The binder covers a stretch of β-sheet on its target, a nuclear transport factor 2 family protein from Pseudomonadota. Aromatic and aliphatic side chains make up much of this surface, with polar and charged groups among them and a loop alongside.

Target sequence: MMEHARSLMTAATLLAASAVFMPQSAQAEAISPQADKQAVATANKAKVEAVLQAWMSGDGAALQPLLSDDIEWTITGNSVAAGTTKGREELMKKVLRPFGARFSQSKDRFRPRKILGIFADGDTVVANFDGAGIANNGLSYRNSYLWLLSMKDGKVVRATAFFDSIAFNELWDKVQPAMN

Starting minibinder, 75 residues: STPEERAEARRLIEQIVEVAEEVMRRSKEAGGAAKFIRRAVKQEGQNLELEFLRILARVLRRALKEAEEAEAAAS

Predicted structure:
Amino acid sequence: MMEHARSLMTAATLLAASAVFMPQSAQAEAISPQADKQAVATANKAKVEAVLQAWMSGDGAALQPLLSDDIEWTITGNSVAAGTTKGREELMKKVLRPFGARFSQSKDRFRPRKILGIFADGDTVVANFDGAGIANNGLSYRNSYLWLLSMKDGKVVRATAFFDSIAFNELWDKVQPAMN
Amino acid sequence: STPEERAEARRLIEQIVEVAEEVMRRSKEAGGAAKFIRRAVKQEGQNLELEFLRILARVLRRALKEAEEAEAAAS
Repeated sequence: MMEHARSLMTAATLLAASAVFMPQSAQAEAISPQADKQAVATANKAKVEAVLQAWMSGDGAALQPLLSDDIEWTITGNSVAAGTTKGREELMKKVLRPFGARFSQSKDRFRPRKILGIFADGDTVVANFDGAGIANNGLSYRNSYLWLLSMKDGKVVRATAFFDSIAFNELWDKVQPAMN
Repeated sequence: STPEERAEARRLIEQIVEVAEEVMRRSKEAGGAAKFIRRAVKQEGQNLELEFLRILARVLRRALKEAEEAEAAAS
């Protein structure tokens, strides 16, 4: 009886000693949240950069798939477009399609012209770029944009956009949107 | 927002403005972005979520450090 009890204790002691020398999950957990945040940031930055570069190259449809269906988009300042739209379709209806339609008859449509910087930390992306185009009536439109983007699952779920309200209002006032 | 979050936001706004001005003086490469970020934060900083203020501050501090390193390497 005592020999069997000692063998079981010896085997349990050996297993406990083996478990003590295994790598600590606490160290992996402390590193894993920071590594996950950096990997997420890297992926988010790459996704936003690819969209802006495609748009710069002439793909005017590149932005829409990046936006979640339930996105909240806030335009700051006092332009005629200032405020928050809730939902991708509402944003398209109220802002993005009317904006694009002001260039639809131009050979030099609006697109980003220079990406000044794209920065990411976890789920947050900051994009700074200059954009320009010749509007339907020949107006040379130029603006600078700062987009503050909250990402989830590779899509923008919330955004805040800064740009020159005076330039935007001139475009909106002087240029009629047109169907293609 | 909590009083602590509002106090952090105010500190970050001040830091962003100060660091952006230094980046503008020291970095041709990052100066344009720094100037635009400074303007945006001066105008709307109090309406920005704290996480955006934190990333803007980190972006500018990194740009400043890189400018300082480039100056040291050129000496």

The binder's second helix lies against target Leu146 and Phe162, its third helix covers target Phe119, Val126 and Leu148, and the loop between them reaches target Arg158. All structures and binding outcomes here come from computed models of the complex, and none is measured.

## Trial 1: L48P

What does proline do in the binder's connecting loop?

Result: L48P underperforms the starting design in silico by a wide margin. Leu48 rests against target Leu148 and Phe162, whereas the proline variant cannot be placed reliably. Proline may both give up that hydrophobic contact and restrict the loop's backbone.

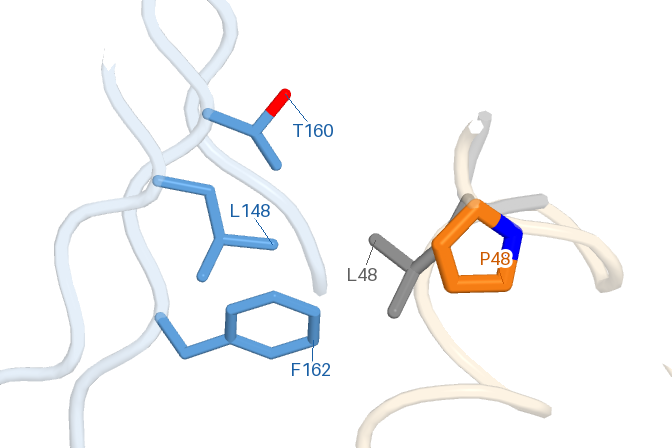
L48P laid onto the earlier design's pose, with the old side chain gray, the new one orange, and target Leu148, Thr160 and Phe162 blue. Only one of the repeated predictions is pictured each time, with dashes for its possible hydrogen bonds; a bond that most other predictions lack is treated as absent in the text.

## Trial 2: I55A

What follows when an isoleucine on helix 3 shrinks to alanine?

Result: I55A outperforms the start in silico and becomes the current lead. Ile55 touches target Ala120, Asp121, Thr124 and Val126; Ala55 meets target Leu148 in a shifted pose. Some contacts elsewhere go, but binder Ala30 and Ala33 now reach target Phe119, suggesting that less bulk lets helix 2 settle onto the sheet.

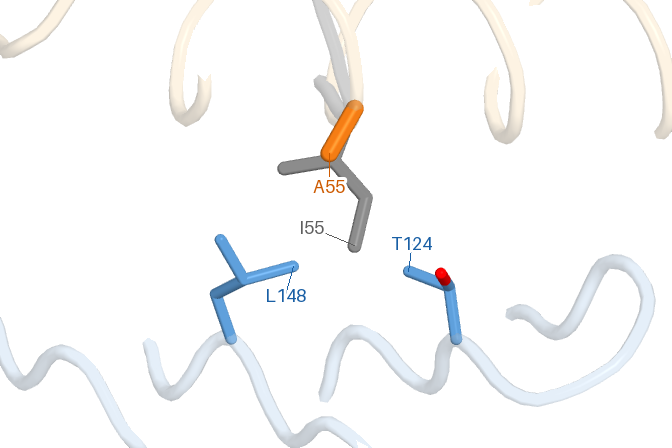
I55A near target Thr124 and Leu148, with the old binder laid onto the new pose.

## Trial 3: L56F

How does an aromatic ring fare at the next position?

Result: In silico, L56F greatly underperforms the current lead. Leu56 contacts target Val126, while phenylalanine reaches target Leu146 and Phe162 instead. Binder Glu44 loses target Phe162, so the ring may be intruding on surface that helix 2 already uses.

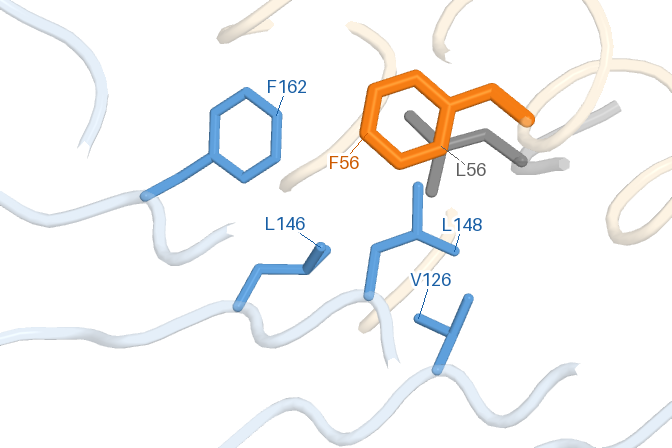
L56F among target Val126, Leu146, Leu148 and Phe162.

## Trial 4: L60E

What happens when binder Leu60, on helix 3, becomes acidic?

Result: L60E underperforms heavily in silico. Leu60 has no consistent target contact, yet glutamate leaves the binder's placement uncertain. Interface contacts do not explain this; the leucine may help hold the binder's own helices together.

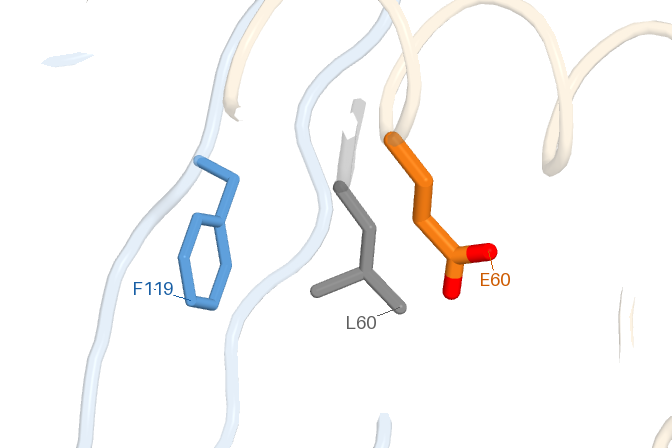
L60E laid onto the earlier design's pose, with target Phe119.

## Trial 5: V59L

Does the step from valine to leucine matter on helix 3?

Result: V59L substantially underperforms in silico. Both side chains touch target Phe119 and Val126, but contacts rearrange elsewhere, and binder Arg58 loses a hydrogen bond to target Thr124. Leucine branches farther from the backbone, which may alter how the helix sits.

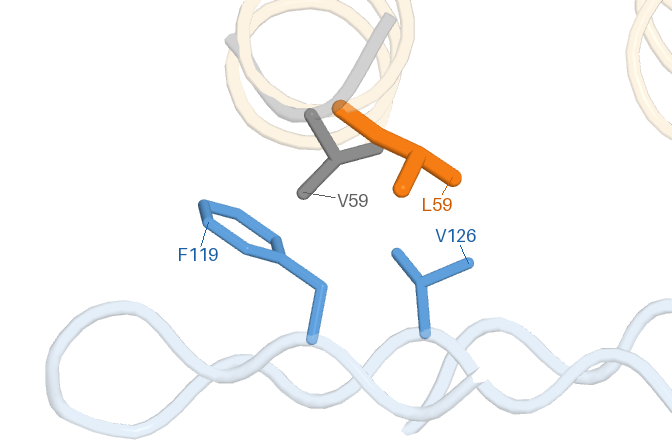
V59L beside target Phe119 and Val126, with the old binder laid onto the new pose.

## Trial 6: V59F

And phenylalanine at the same position?

Result: V59F also underperforms the current lead by far in silico. Valine's fit against target Phe119 and Val126 gives way to a complex with no dependable arrangement. The ring is probably too bulky for this space.

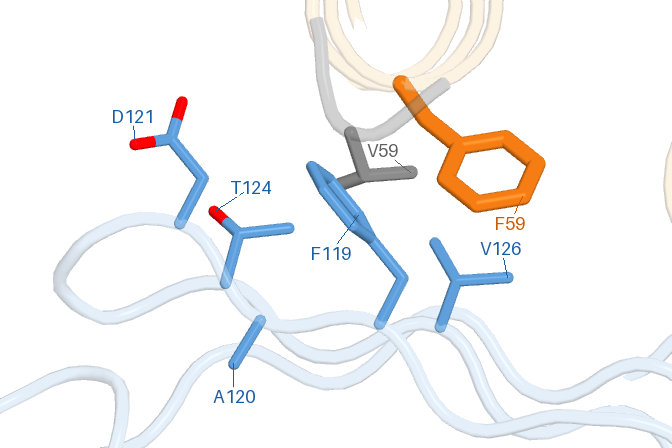
V59F with target Phe119, Asp121, Thr124 and Val126.

## Trial 7: F36V

What comes of trading a ring on helix 2 for valine?

Result: The mutation underperforms severely in silico. Phe36 spans target Asn128, Ser144, Leu146 and Phe162, and with valine the binder finds no convincing position. A short, branched side chain presumably cannot cover that breadth of sheet.

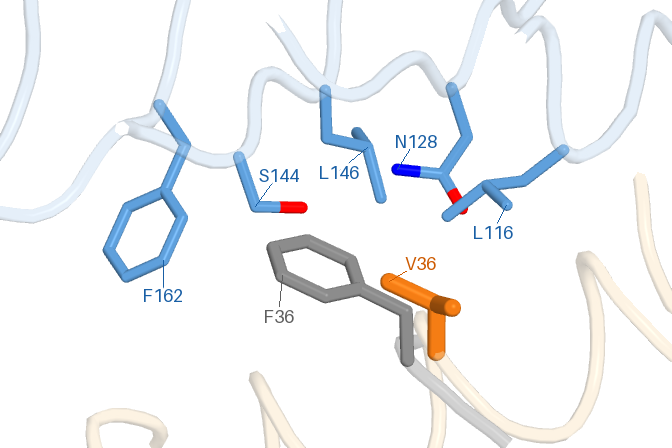
F36V with target Asn128, Ser144, Leu146 and Phe162.

## Trial 8: A33K

How does lysine compare with alanine one turn earlier on helix 2?

Result: A33K falls far behind, underperforming the current lead in silico. Lysine keeps alanine's contacts with target Leu116 and Phe119 but loses target Asn128, as does binder Phe36. The larger side chain may hold the helix away from the sheet.

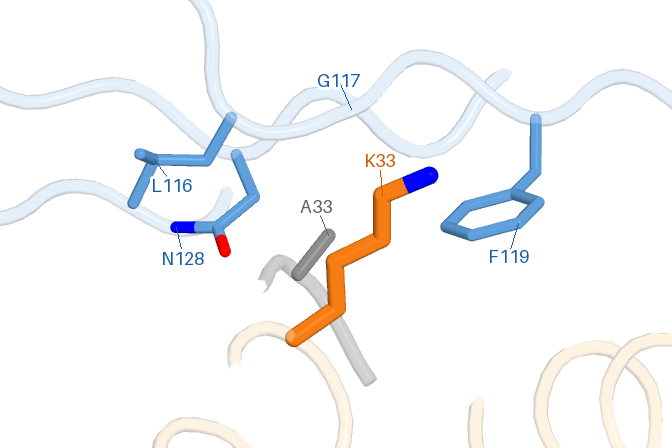
A33K near target Leu116, Gly117, Phe119 and Asn128.

## Trial 9: L48H

What does a polar ring bring to the binder's loop?

Result: L48H underperforms sharply in silico. In the current lead, Leu48 only grazes target Thr76 and Phe162; histidine hydrogen-bonds to the first and leans on the second. These contacts do not account for the loss, though partly burying a polar ring may carry a cost.

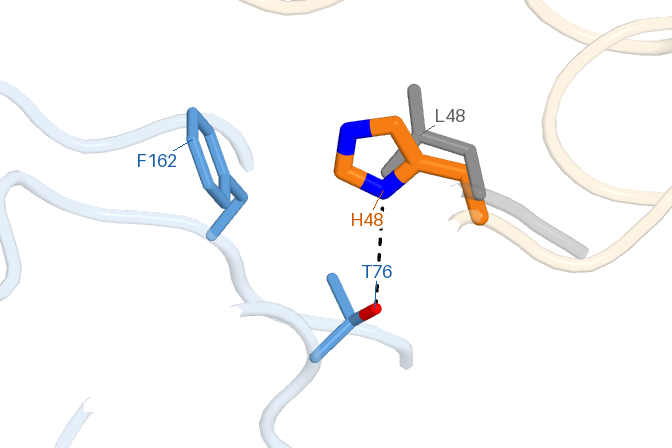
L48H beside target Thr76 and Phe162.

## Trial 10: F36I

How does isoleucine fare in place of binder Phe36?

Result: F36I underperforms the current lead in silico. The pose shifts, and isoleucine retains target Ser144 and Leu146 while missing target Asn128 and Phe162. The penalty is milder than valine's, consistent with reach mattering here.

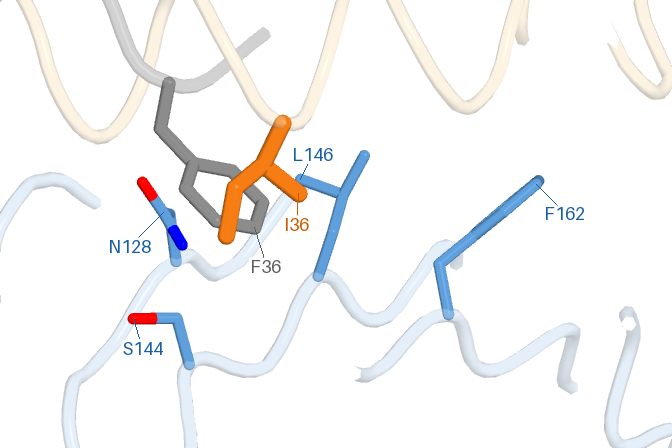
F36I with target Asn128, Ser144, Leu146 and Phe162.

## Trial 11: R62W

What if tryptophan replaces an arginine farther along helix 3?

Result: By a large margin, R62W underperforms in silico. Arg62 merely brushes target Gln38 and Ala120, yet the tryptophan variant has no trustworthy placement. Such light contacts explain little, although a flexible, charged side chain may suit the area near target Asp121 better than a rigid ring.

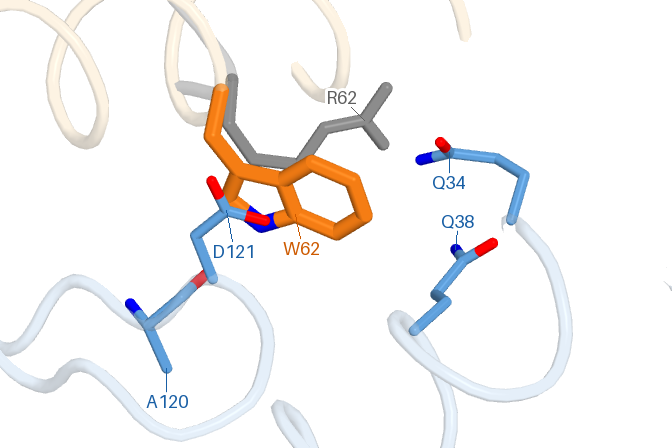
R62W with target Gln34, Gln38, Ala120 and Asp121.

## Trial 12: G32E

What happens when a glycine on helix 2 becomes acidic?

Result: G32E greatly outperforms the current lead in silico and is carried forward with I55A. Gly32 hardly reaches target Leu116 and Asn128, whereas glutamate lies against that leucine and forms a salt bridge with target Lys114. Binder Glu51 also pairs with target Arg158. Besides adding contacts, replacing flexible glycine may steady the helix.

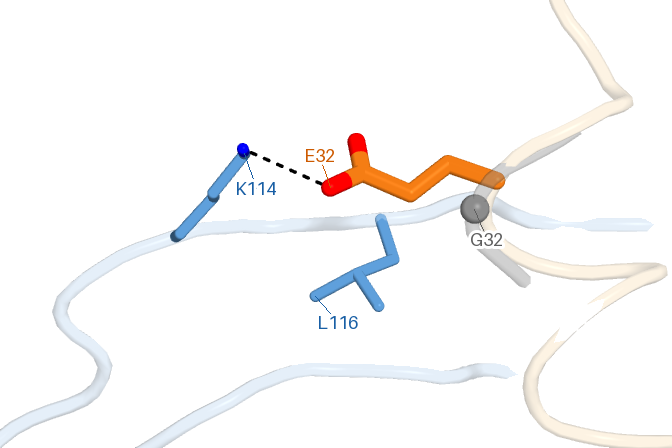
G32E beside target Lys114 and Leu116.

## Trial 13: V59I

How does isoleucine compare with valine at binder position 59?

Result: V59I outperforms in silico and joins the current lead. Isoleucine keeps target Phe119 and Val126 and adds target Ala120 and Asp121. The pose shifts, giving binder Ala33 a backbone hydrogen bond to target Asn128, while binder Glu32 loses its salt bridge. Unlike leucine and phenylalanine, isoleucine shares valine's branch at the β-carbon, so it may preserve the fit while extending it.

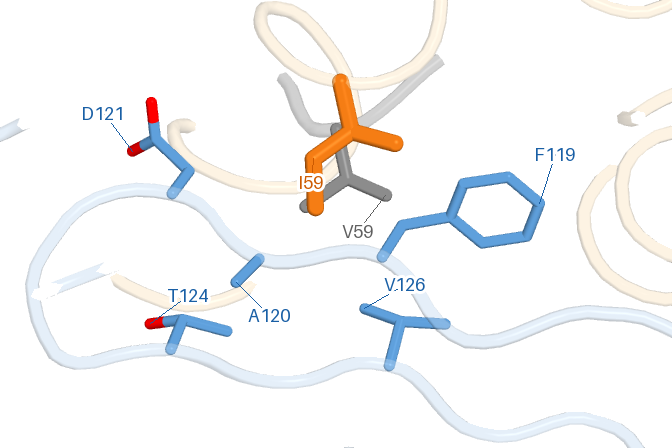
V59I among target Phe119, Ala120, Asp121 and Val126.

## Trial 14: E44R

What does reversing a charge late in helix 2 do?

Result: E44R strongly underperforms in silico. Glu44 sits against target Thr76 and Phe162, and arginine leaves the docking unresolved. The glutamate has no salt bridge to the target, so the contacts do not settle whether size or charge is responsible.

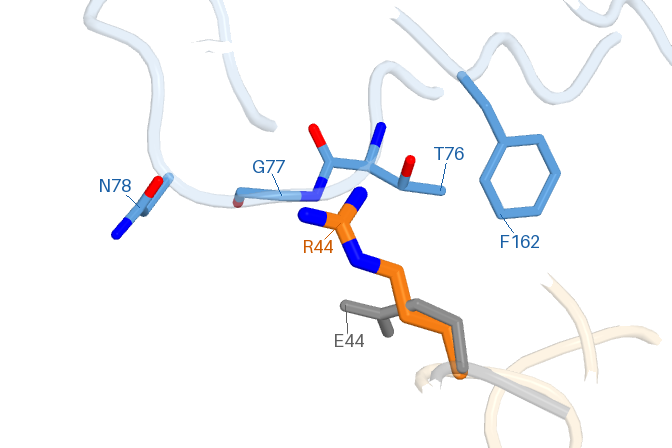
E44R laid onto the earlier design's pose, with target Thr76, Gly77, Asn78 and Phe162.

## Trial 15: A33V

What about a modestly larger hydrophobic residue at binder position 33?

Result: In silico, A33V underperforms by a long way. Ala33 touches target Phe119 and hydrogen-bonds through its backbone to target Asn128. Valine touches target Gly117 and Asn128 but lacks both the bond and the ring contact. Together with lysine's result, this suggests there is little room here.

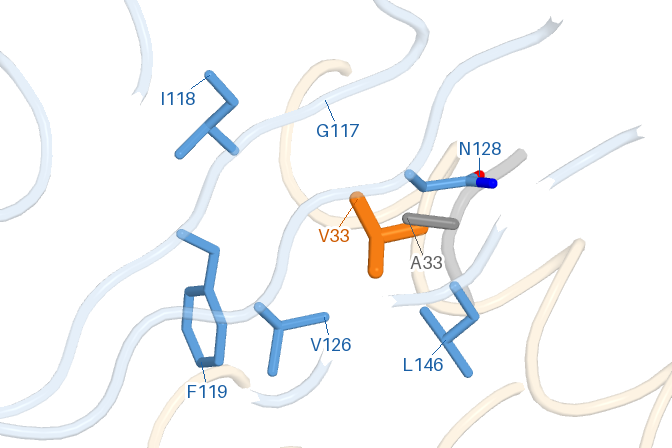
A33V with target Gly117, Phe119 and Asn128.

## Trial 16: F36M

How does flexible methionine compare with binder Phe36?

Result: F36M roughly ties the current lead in silico, and phenylalanine stays. Methionine keeps target Ser144, Tyr145, Leu146 and Phe162 and adds target Asn128, though binder Ala33 loses its hydrogen bond. With valine and isoleucine in mind, reach seems to matter more than aromaticity.

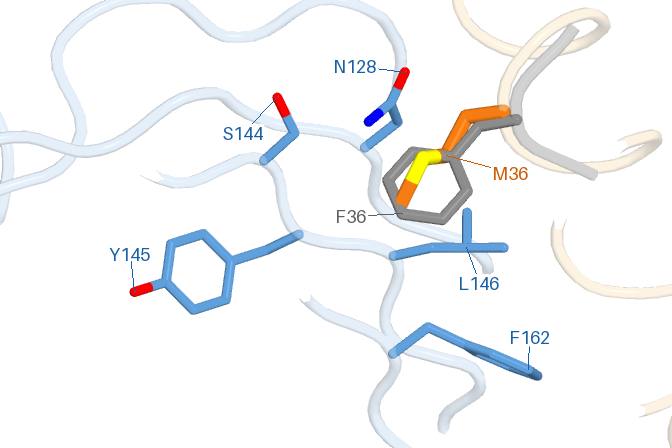
F36M with target Asn128, Ser144, Tyr145, Leu146 and Phe162.

## Trial 17: F52D

What follows when aspartate replaces a ring early in helix 3?

Result: F52D performs about level with the current lead in silico and is not kept. Phe52 covers target Thr124, Leu148, Leu149 and Ser150. Aspartate retains target Leu148, forms a salt bridge with target Arg158 and hydrogen-bonds to target Thr160. The polar gains plausibly offset the lost packing.

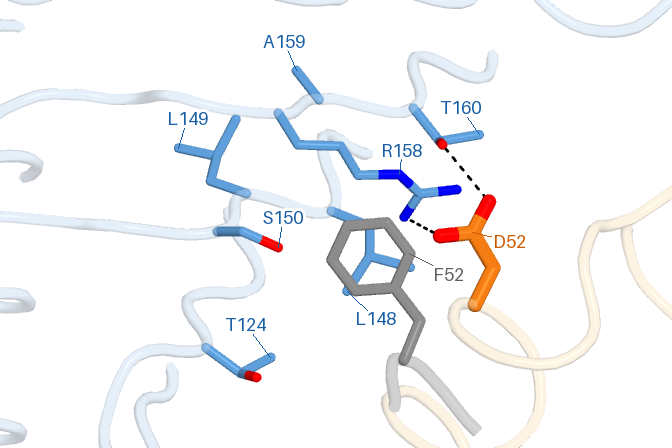
F52D with target Thr124, Leu148, Ser150, Arg158 and Thr160.

## What this target wants

The best design of the series carries G32E, I55A and V59I, and far outperforms the start in silico.

Final sequence: STPEERAEARRLIEQIVEVAEEVMRRSKEAGEAAKFIRRAVKQEGQNLELEFLRALARILRRALKEAEEAEAAAS

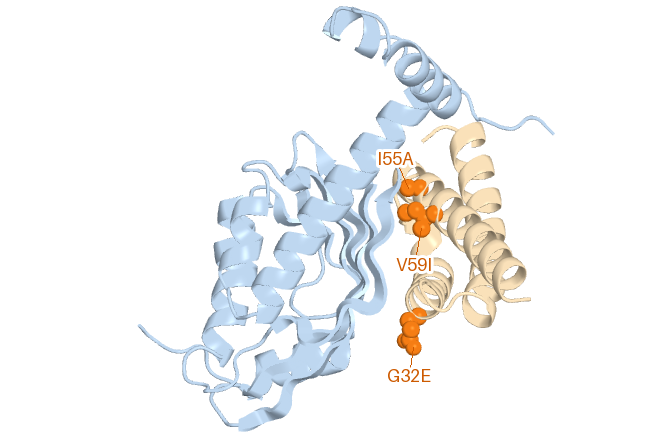
The final complex, with the target pale blue, the binder pale orange and the side chains that differ from the start as orange spheres.

On binder helix 2, the predictions favor glutamate over glycine at 32, beside target Leu116, and a small alanine at 33, against target Phe119 and Asn128. Position 36 needs the reach of phenylalanine or methionine to span target Leu146 and Phe162. Binder Glu44 and Leu48 also meet target Phe162 and are best retained.

On helix 3, they favor alanine at 55, leucine at 56 and a β-branched residue, preferably isoleucine, at 59 over target Phe119 and Val126. Position 52 accepts either phenylalanine's packing or aspartate's polar bonds. Modelled salt bridges flank this core, linking binder Glu49 to target Arg158, and binder Arg58 and Arg62 to target Asp121.

The predictions disfavor added bulk at binder position 33, short branched side chains at 36, phenylalanine at 56 or 59, and leucine at 59. They also argue against arginine at 44, proline or histidine at 48, tryptophan at 62, and glutamate at 60, even though Leu60 makes no lasting contact with the target.